The target is the Metanogen output domain-containing protein from Methanococcales, possibly a single domain of it.

Target sequence: MVVDSYKKLVEDRHLKNLHIVLTSLMAELSKIGILNQGTTNVVGEGVGKKVARCIKDIHPDIPNDEKELIKFLIKFCDMCDDYIVEDEIIGIKSDKCRYCPKQIGEAEIPGSACPIPSMIVSMLNELNGKKTHKIHLINGKILMKKDGYCWFKIK

Starting binder sequence: GINKEKLKKLLLKFSFQVDGLSPEEFKKFMEENQGELFKLMEDFAIEEMKKGKTLEEVIEEIQVLHQLNFGEKYPEAYQELISDFAKKFKKEN

Predicted complex (target, then binder):
């Protein structure tokens, strides 16, 4: 029997109240048929643009280095405490990710409905005017789950 | 570009229409809509290659757009479709 304690889940992932609201909102939107993989991507892109515009207004001193900017964005959005940023590859610890709706709200959004790659790309493009960032494939996939991390590539 | 946005909109529209389909039903749907899809993919490819991208780079972008909308539900089906597009595009261009 798997123990389904919300208290343990919240404590293990270090979820804040807004993370619980966010993931529950995503799960409920999925239940009524509004949210699928495609709309999750579009929403992620839109959210990223809005967050980046907010960052421009409240943070005059964002990192110039792309690697440090990505780390700043993960921290600003409070996505996860355990992440890897190496060159063009980003890893977010799968069982510690605060944006994943699994085990919150009793719903799992089907497929790879993860907004993080789209959010990060759109934030980078709003904040770093020197180049256009794009999502690339790792072994033929946008998001690769391996060794306990969700991996994606942005160049 | 304008053709990338048109392709994105079509794929998003398709993502709702294929929701809940079996792999076989998804393949049939994509085959029935292949003409419209290939036309937009061709327009997108021509536009991006004029900017200096290789066909290989364009094909990767098309694959990313499909995965962003369909995820891993039907990877073999749309990967075959994209491969067929690449072959036809080379012959015609």
């Amino acid at each position: 029997m798997v123990v389904d304690s919300y208290k343990k889940l919240v404590e293990d992932r270090h979820l804040k109240n807004l993370h619980i609201v966010l993931t529950s909102l995503m799960a409920e939107l999925s239940k009524i048929g509004i949210l699928n993989q495609g709309t999750t991507n579009v929403v992620g892109e839109g959210v990223g643009k809005k967050v980046a515009r907010c960052i421009k207004d409240i943070h005059p001193d964002i990192p110039n280095d792309e690697k440090e900017l990505i780390k700043f964005l993960i921290k600003f959005c409070d996505m996860c405490d355990d992440y890897i940023v190496e060159d063009e590859i980003i890893g977010i610890k799968s069982d510690k990710c605060r944006y994943c709706p699994k085990q919150i709200g009793e719903a799992e959004i089907p497929g790879s409905a993860c907004p993080i790659p789209s959010m990060i790309v759109s934030m980078l493009n709003e904040l770093n005017g020197k180049k256009t960032h794009k999502i690339h494939l790792i072994n033929g996939k946008i998001l690769m789950k391996k060794d306990g991390y969700c991996w994606f590539k942005i160049k | 570009g304008i053709n990338k946005e048109k392709l994105k909109k079509l794929l998003l529209k398709f993502s709702f229409q294929v929701d809940g389909l079996s792999p076989e039903e998804f393949k049939k749907f994509m085959e029935e809509n292949q003409g419209e899809l290939f036309k937009l993919m061709e327009d997108f490819a021509i536009e991006e290659m004029k900017k200096g991208k290789t066909l290989e780079e364009v094909i990767e972008e098309i694959q990313v757009l499909h995965q962003l909308n369909f995820g891993e539900k039907y990877p073999e089906a749309y990967q075959e479709l994209i491969s067929d597009f690449a072959k036809k595009f080379k012959k015609e261009n």

All structures here are predicted, and every effect on binding is judged from those models rather than measured.

The first candidate makes three substitutions in the binder: Phe16Asp, Glu72Leu and Gln79Met. Phe16 rests against target Thr39, Glu72 forms a salt bridge with target Lys141, and Gln79 grazes target Gly140. It scores far below the starting design, which remains the parent sequence. No reliable complex emerges. Losing an aromatic contact or a charge pair could be responsible, but their effects cannot be separated.

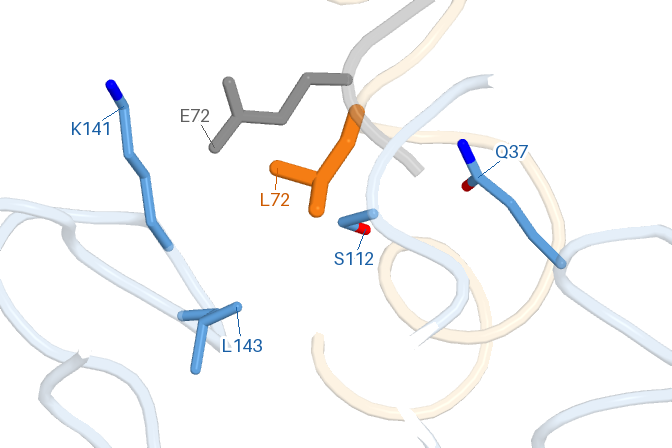
Glu72Leu is overlaid on the parent's pose near target Ser112 and Lys141, with the old side chain gray, the new one orange and target residues blue. Throughout, dashed lines are the polar contacts of just the one model drawn; the discussion ignores those that don't recur across predictions.

Leu68Phe and Phe70Tyr both alter the binder's third helix, where Leu68 lies against target Asn41 and Ile142 and Phe70 brushes target Gln37. Predicted affinity decreases sharply. The binder cannot be placed with confidence, perhaps because a rigid ring fits poorly at position 68, although the added hydroxyl at 70 may also matter.

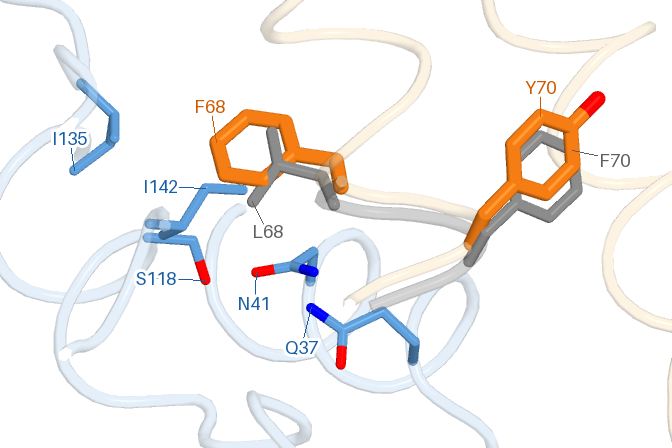
Leu68Phe and Phe70Tyr are shown with target Gln37, Asn41 and Ile142.

Phe38Tyr and Met49Lys change two residues of the binder's second helix, neither in steady contact with the target. This candidate ranks higher and becomes the parent sequence. The new side chains make no steady contact either, though binder Phe16 now also touches target Asn36. An indirect effect on the binder's own packing is possible, but the contacts do not clearly explain the gain or single out either substitution.

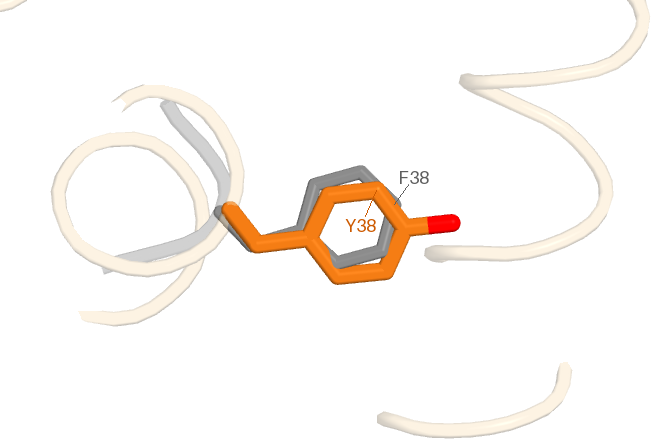
Phe38Tyr is shown with no target residue near enough to draw.

Leu68Gln replaces a leucine that, in the new parent, contacts target Asn41 and Ile142 and makes a backbone hydrogen bond to that asparagine. The substitution is expected to hurt greatly and is dropped. The model finds no dependable binding arrangement, suggesting that this particular parent copes poorly with an amide in place of the leucine.

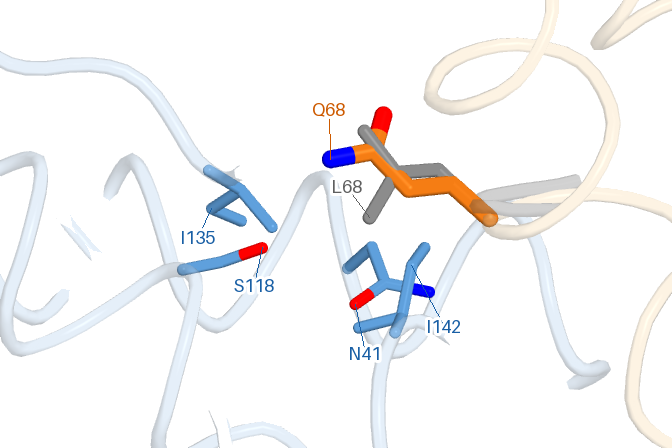
Leu68Gln is overlaid on the parent's pose beside target Asn41, Ile135 and Ile142.

The next candidate combines Glu60Ser, Leu68Val and Glu72Lys. Glu60 lies against target His136 and Leu137, hydrogen bonding to the histidine and to the leucine's backbone. Leu68 meets target Asn41 and Ile142, while Glu72 touches target Ser112 and pairs with target Lys141. The combination ranks far lower than the parent sequence. Its placement is uncertain, but two shortened side chains and a positive charge facing a lysine are all plausible costs.

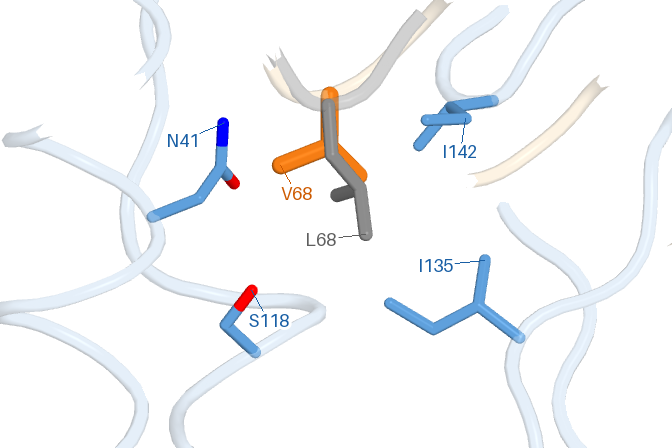
Leu68Val is superimposed on the parent's pose near target Asn41 and Ile142.

Leu68Ile puts an isomer in place of the leucine that sits against target Asn41 and Ile142. Predicted affinity decreases, so leucine stays. Ile68 touches both residues but loses the backbone hydrogen bond to target Asn41. Isoleucine branches closer to the main chain, which may shift how the helix sits.

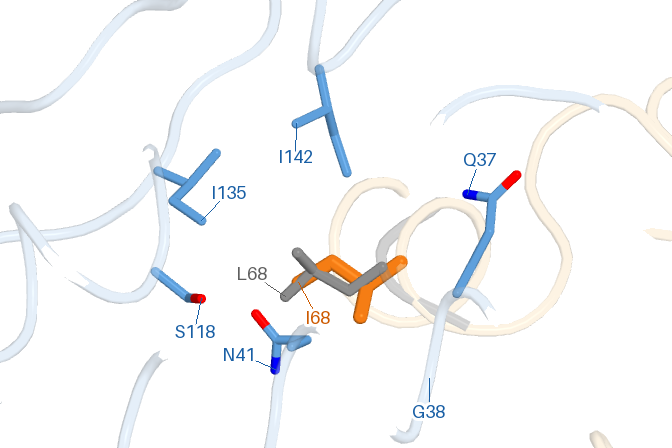
Leu68Ile appears among target Gly38, Asn41, Ile135 and Ile142.

Glu60Ile, Gln63Leu and Asn69Gln come together. Glu60 hydrogen bonds to target His136 and Leu137, Gln63 leans on that same leucine, and Asn69 sits against target Gly38. The candidate scores far below the parent sequence and yields no trustworthy complex. An isoleucine side chain cannot make glutamate's hydrogen bonds, one possible cause among the three changes.

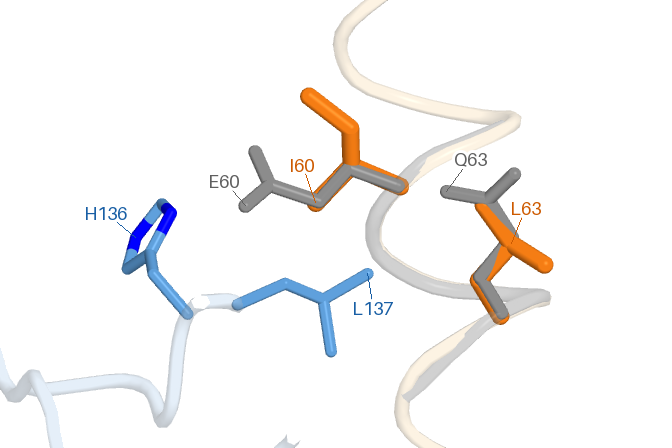
Glu60Ile and Gln63Leu are overlaid on the parent's pose beside target His136 and Leu137.

Glu60Arg changes only the glutamate that bonds to target His136 and the target Leu137 backbone. Predicted affinity decreases steeply, and the binder has no well-defined position. A carboxylate accepts hydrogen bonds, whereas arginine's longer, positive side chain donates them, so it probably cannot serve the same partners.

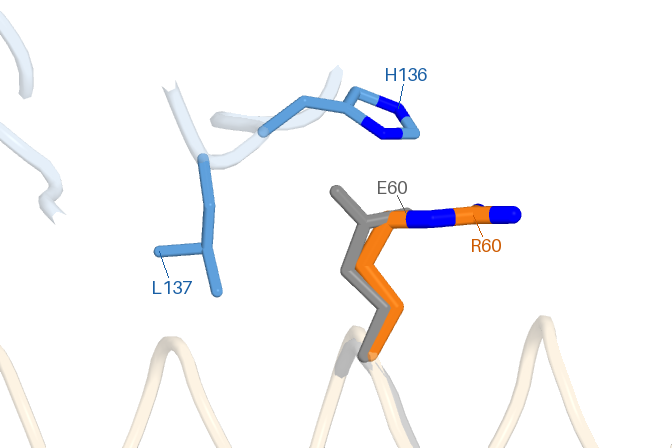
Glu60Arg is set on the parent's pose with target His136 and Leu137.

Glu60Phe puts an aromatic ring in place of that same partner of target His136 and Leu137. It ranks far lower, again without a reliable complex. Taken with the arginine result, this suggests that filling the space is insufficient and that the site favors a hydrogen-bond acceptor with glutamate's reach.

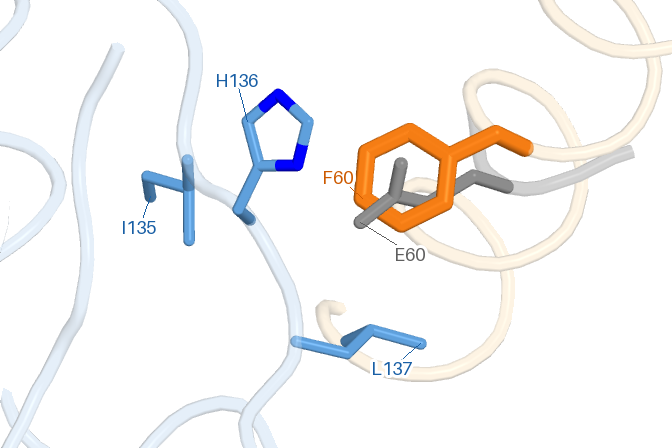
Glu60Phe is shown with target Ile135, His136 and Leu137.

Ser15Glu falls in the binder's first helix, where Ser15 hydrogen bonds to target Asn36 through both side chain and backbone. The change is expected to hurt badly. No convincing pose is found, but a backbone bond implies a close approach, which may leave little room for a longer, charged residue.

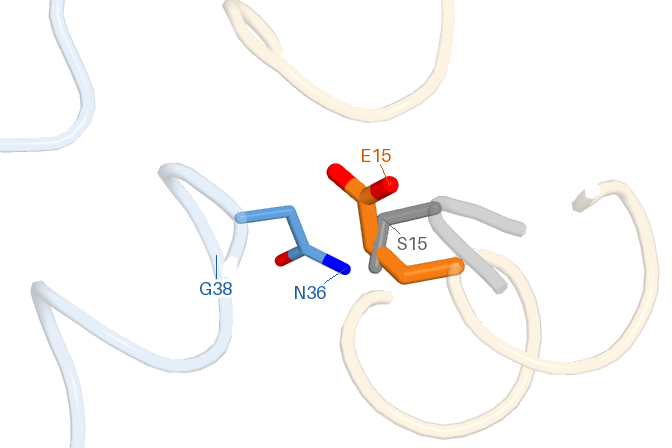
Ser15Glu is shown beside target Asn36 and Gly38.

Lys8Arg and Leu68Met replace a lysine paired with target Glu45 and the leucine against target Asn41 and Ile142. The candidate scores about level with the parent sequence, which is retained. Met68 preserves leucine's contacts, including the backbone hydrogen bond, plausibly because its flexible chain adapts to the site. Arg8 loses the salt bridge and only skims target Val42, so conserving charge does not guarantee conserving a contact. Binder Leu12 also parts from target Val42, and binder Val64 from target His136.

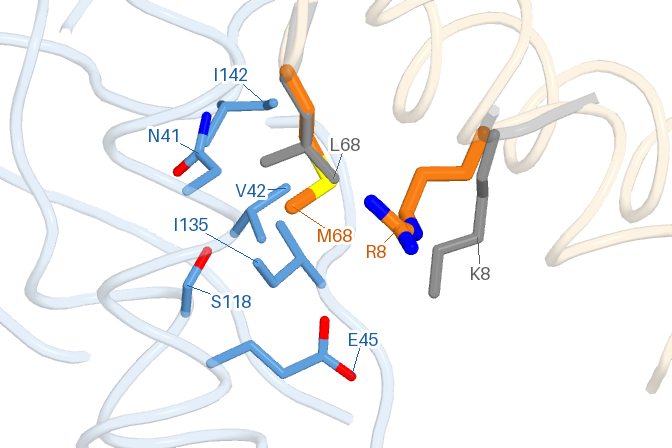
Leu68Met and Lys8Arg appear with target Asn41, Val42, Glu45 and Ile142.

Glu61Asp, Val64Ala and Asn69Asp all lie in the third helix. Glu61 forms a salt bridge with target Lys134, Val64 nestles among target Ile135, His136, Leu137 and Ile142, and Asn69 touches target Gly38. There is a large decrease in predicted affinity, with no secure placement. Alanine may leave the hydrophobic patch underfilled, though the shorter acid at 61 or the new charge at 69 could contribute.

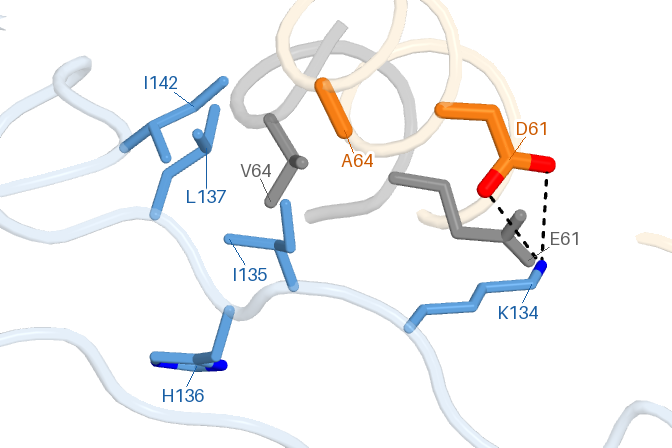
Val64Ala and Glu61Asp are shown with target Lys134, Ile135, Leu137 and Ile142.

Lys53Glu reverses the charge of a binder loop residue that sits close to target Lys134. The candidate scores above the parent sequence and replaces it, carrying Tyr38 and Lys49 along. Glu53 now forms a salt bridge with that target lysine. Because this substitution stands alone, the gain belongs to it, most likely through turning repulsion into attraction.

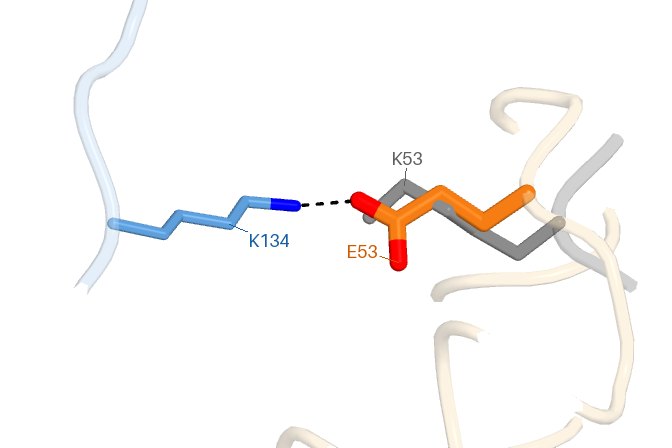
Lys53Glu is shown next to target Lys134.

Another candidate brings Ser22Thr, Leu68Gln and Pro75Met. Ser22 and Pro75 have no steady target partners, while Leu68 contacts target Asn41 and Ile142. Predicted affinity increases, and all three substitutions enter the parent sequence. Gln68 touches the same two residues without the backbone hydrogen bond, Met75 just reaches target Gly140, and Thr22 makes no lasting contact. Leu68Gln alone ranked far lower in an earlier parent, so its effect appears to depend on the surrounding sequence. Removing proline from the fourth helix might let the binder settle differently, but the contacts do not explain the reversal.

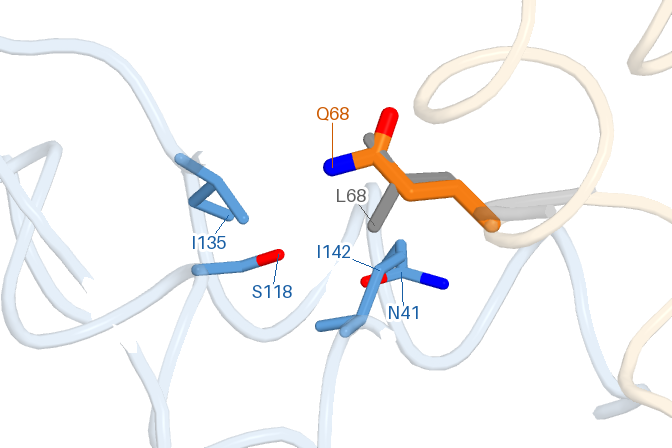
Leu68Gln is shown among target Asn41, Ser118, Ile135 and Ile142.

Leu12Tyr, Phe16Leu and Phe70Gly change three hydrophobic residues. Leu12 covers target Gly38, Thr39 and Val42, Phe16 rests on target Asn36 and Thr39, and Phe70 grazes target Gln37. This candidate ranks far lower. Tyr12 keeps only target Thr39, and Leu16 and Gly70 have no steady partners. Binder Ser15 loses its hydrogen bond to target Asn36, and binder Gln67 and Glu72 no longer pack against target Lys141. Such scattered losses suggest that the changes together disturb how the whole binder sits.

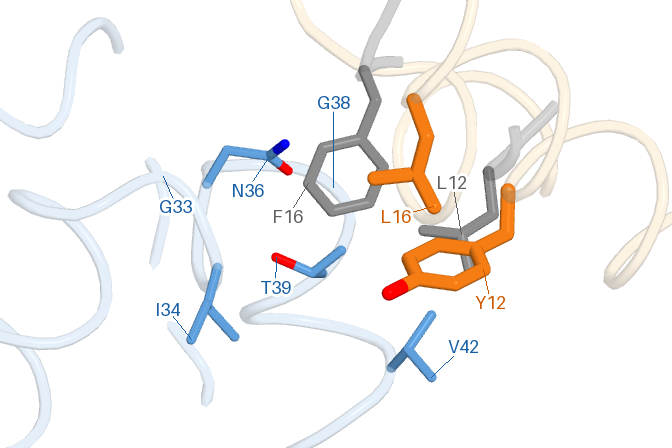
Leu12Tyr and Phe16Leu appear with target Asn36, Gly38, Thr39 and Val42.

Ser15Asn and Glu72Arg replace the serine bonded to target Asn36 and the glutamate paired with target Lys141. Together they are expected to hurt severely. Asn15 keeps a hydrogen bond to target Asn36 and adds one to the backbone of target Gly38, while binder Phe16 loses touch with target Asn36. Arg72 still lies against target Lys141, now positive against positive. That repulsion is a likely cost, though the asparagine may share the blame.

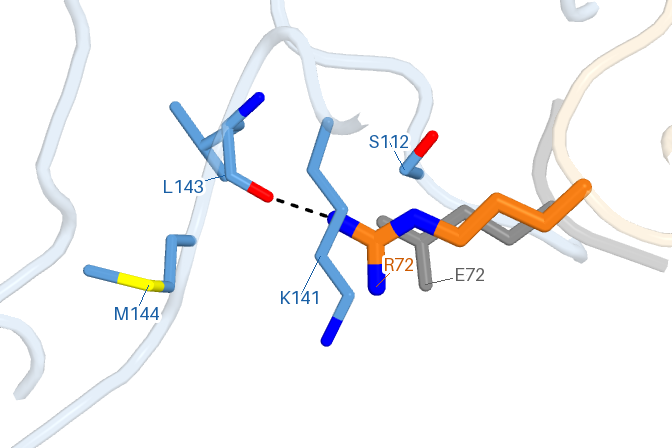
Glu72Arg is shown with target Ser112, Lys141 and Leu143.

Lys8Asn, Glu61Ile and Glu72Gln put neutral residues in place of those paired with target Glu45, Lys134 and Lys141, respectively. The candidate scores far below the parent sequence and cannot be positioned reliably. The salt bridges probably matter collectively, but their individual shares are unknown.

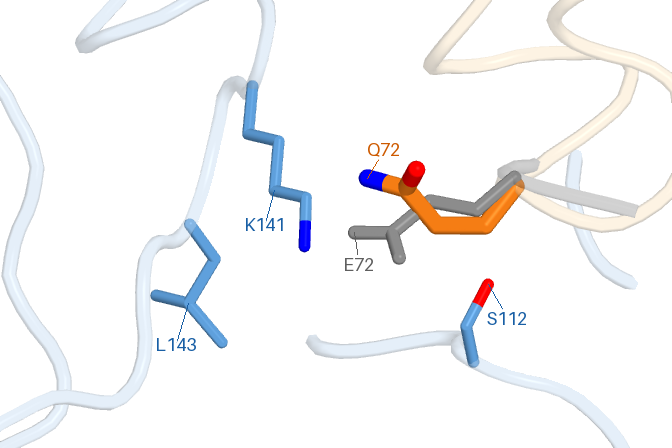
Glu72Gln is overlaid on the parent's pose near target Ser112, Lys141 and Leu143.

Asn3Gln lengthens a residue near the binder's amino terminus that has no steady target contact. Predicted affinity is essentially unchanged, and the parent sequence stays. Gln3 also lacks a steady partner, which fits the neutral result, although binder Ser15 gains a backbone hydrogen bond to target Asn36.

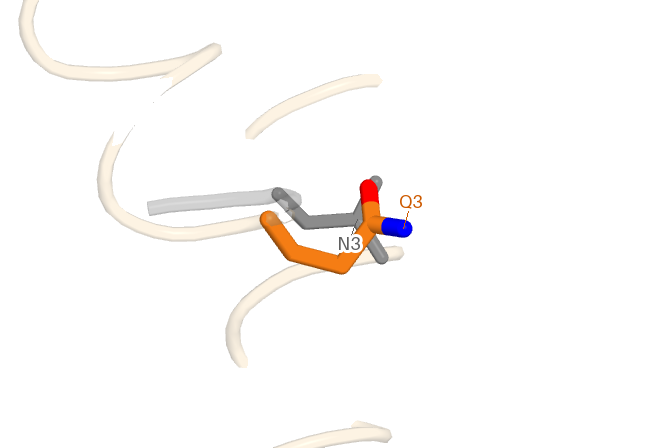
Asn3Gln is shown with no target residue within drawing range.

The best design overall is the candidate that added Ser22Thr, Leu68Gln and Pro75Met to Phe38Tyr, Met49Lys and Lys53Glu. It ranks far higher than the starting design, and its interface is predicted with confidence.

Final binder sequence: GINKEKLKKLLLKFSFQVDGLTPEEFKKFMEENQGELYKLMEDFAIEEKKKGETLEEVIEEIQVLHQQNFGEKYMEAYQELISDFAKKFKKEN

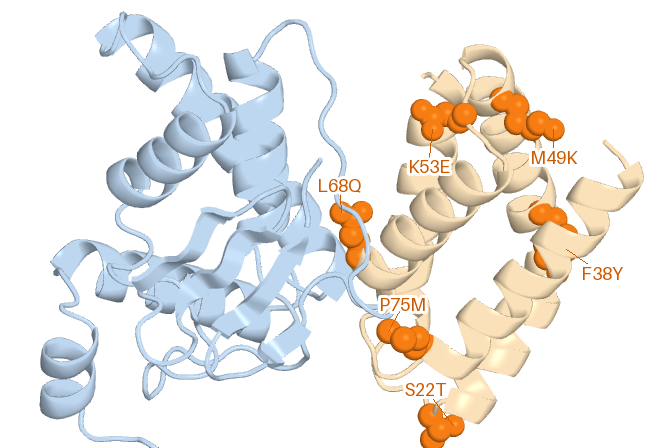
The whole final complex shows the target in pale blue and the binder in pale orange, with side chains that differ from the start as orange spheres.

The predictions favor a binder whose first and third helices carry the interface. On the first, they favor hydrophobic Leu12 and Phe16 over the target surface around Thr39, and a small hydrogen-bonding Ser15 beside target Asn36. On the third, they favor Glu60 as an acceptor for target His136 and the target Leu137 backbone, and Val64 against target Ile135, Leu137 and Ile142. Binder Gln67, never varied, bonds to the backbone of target Gly140 and Ile142. Binder position 68 suits a medium-sized side chain without early branching: leucine, apparently methionine, or glutamine in the final sequence context.

Around these contacts, the models favor complementary charges: binder Lys8 for target Glu45, binder Glu53 and Glu61 for target Lys134, and binder Glu72 for target Lys141. They disfavor positive residues facing those target lysines, replacing binder Glu60, and glutamate at binder position 15. Trimming the hydrophobic contacts also looks unfavorable, though that evidence comes only from combined substitutions.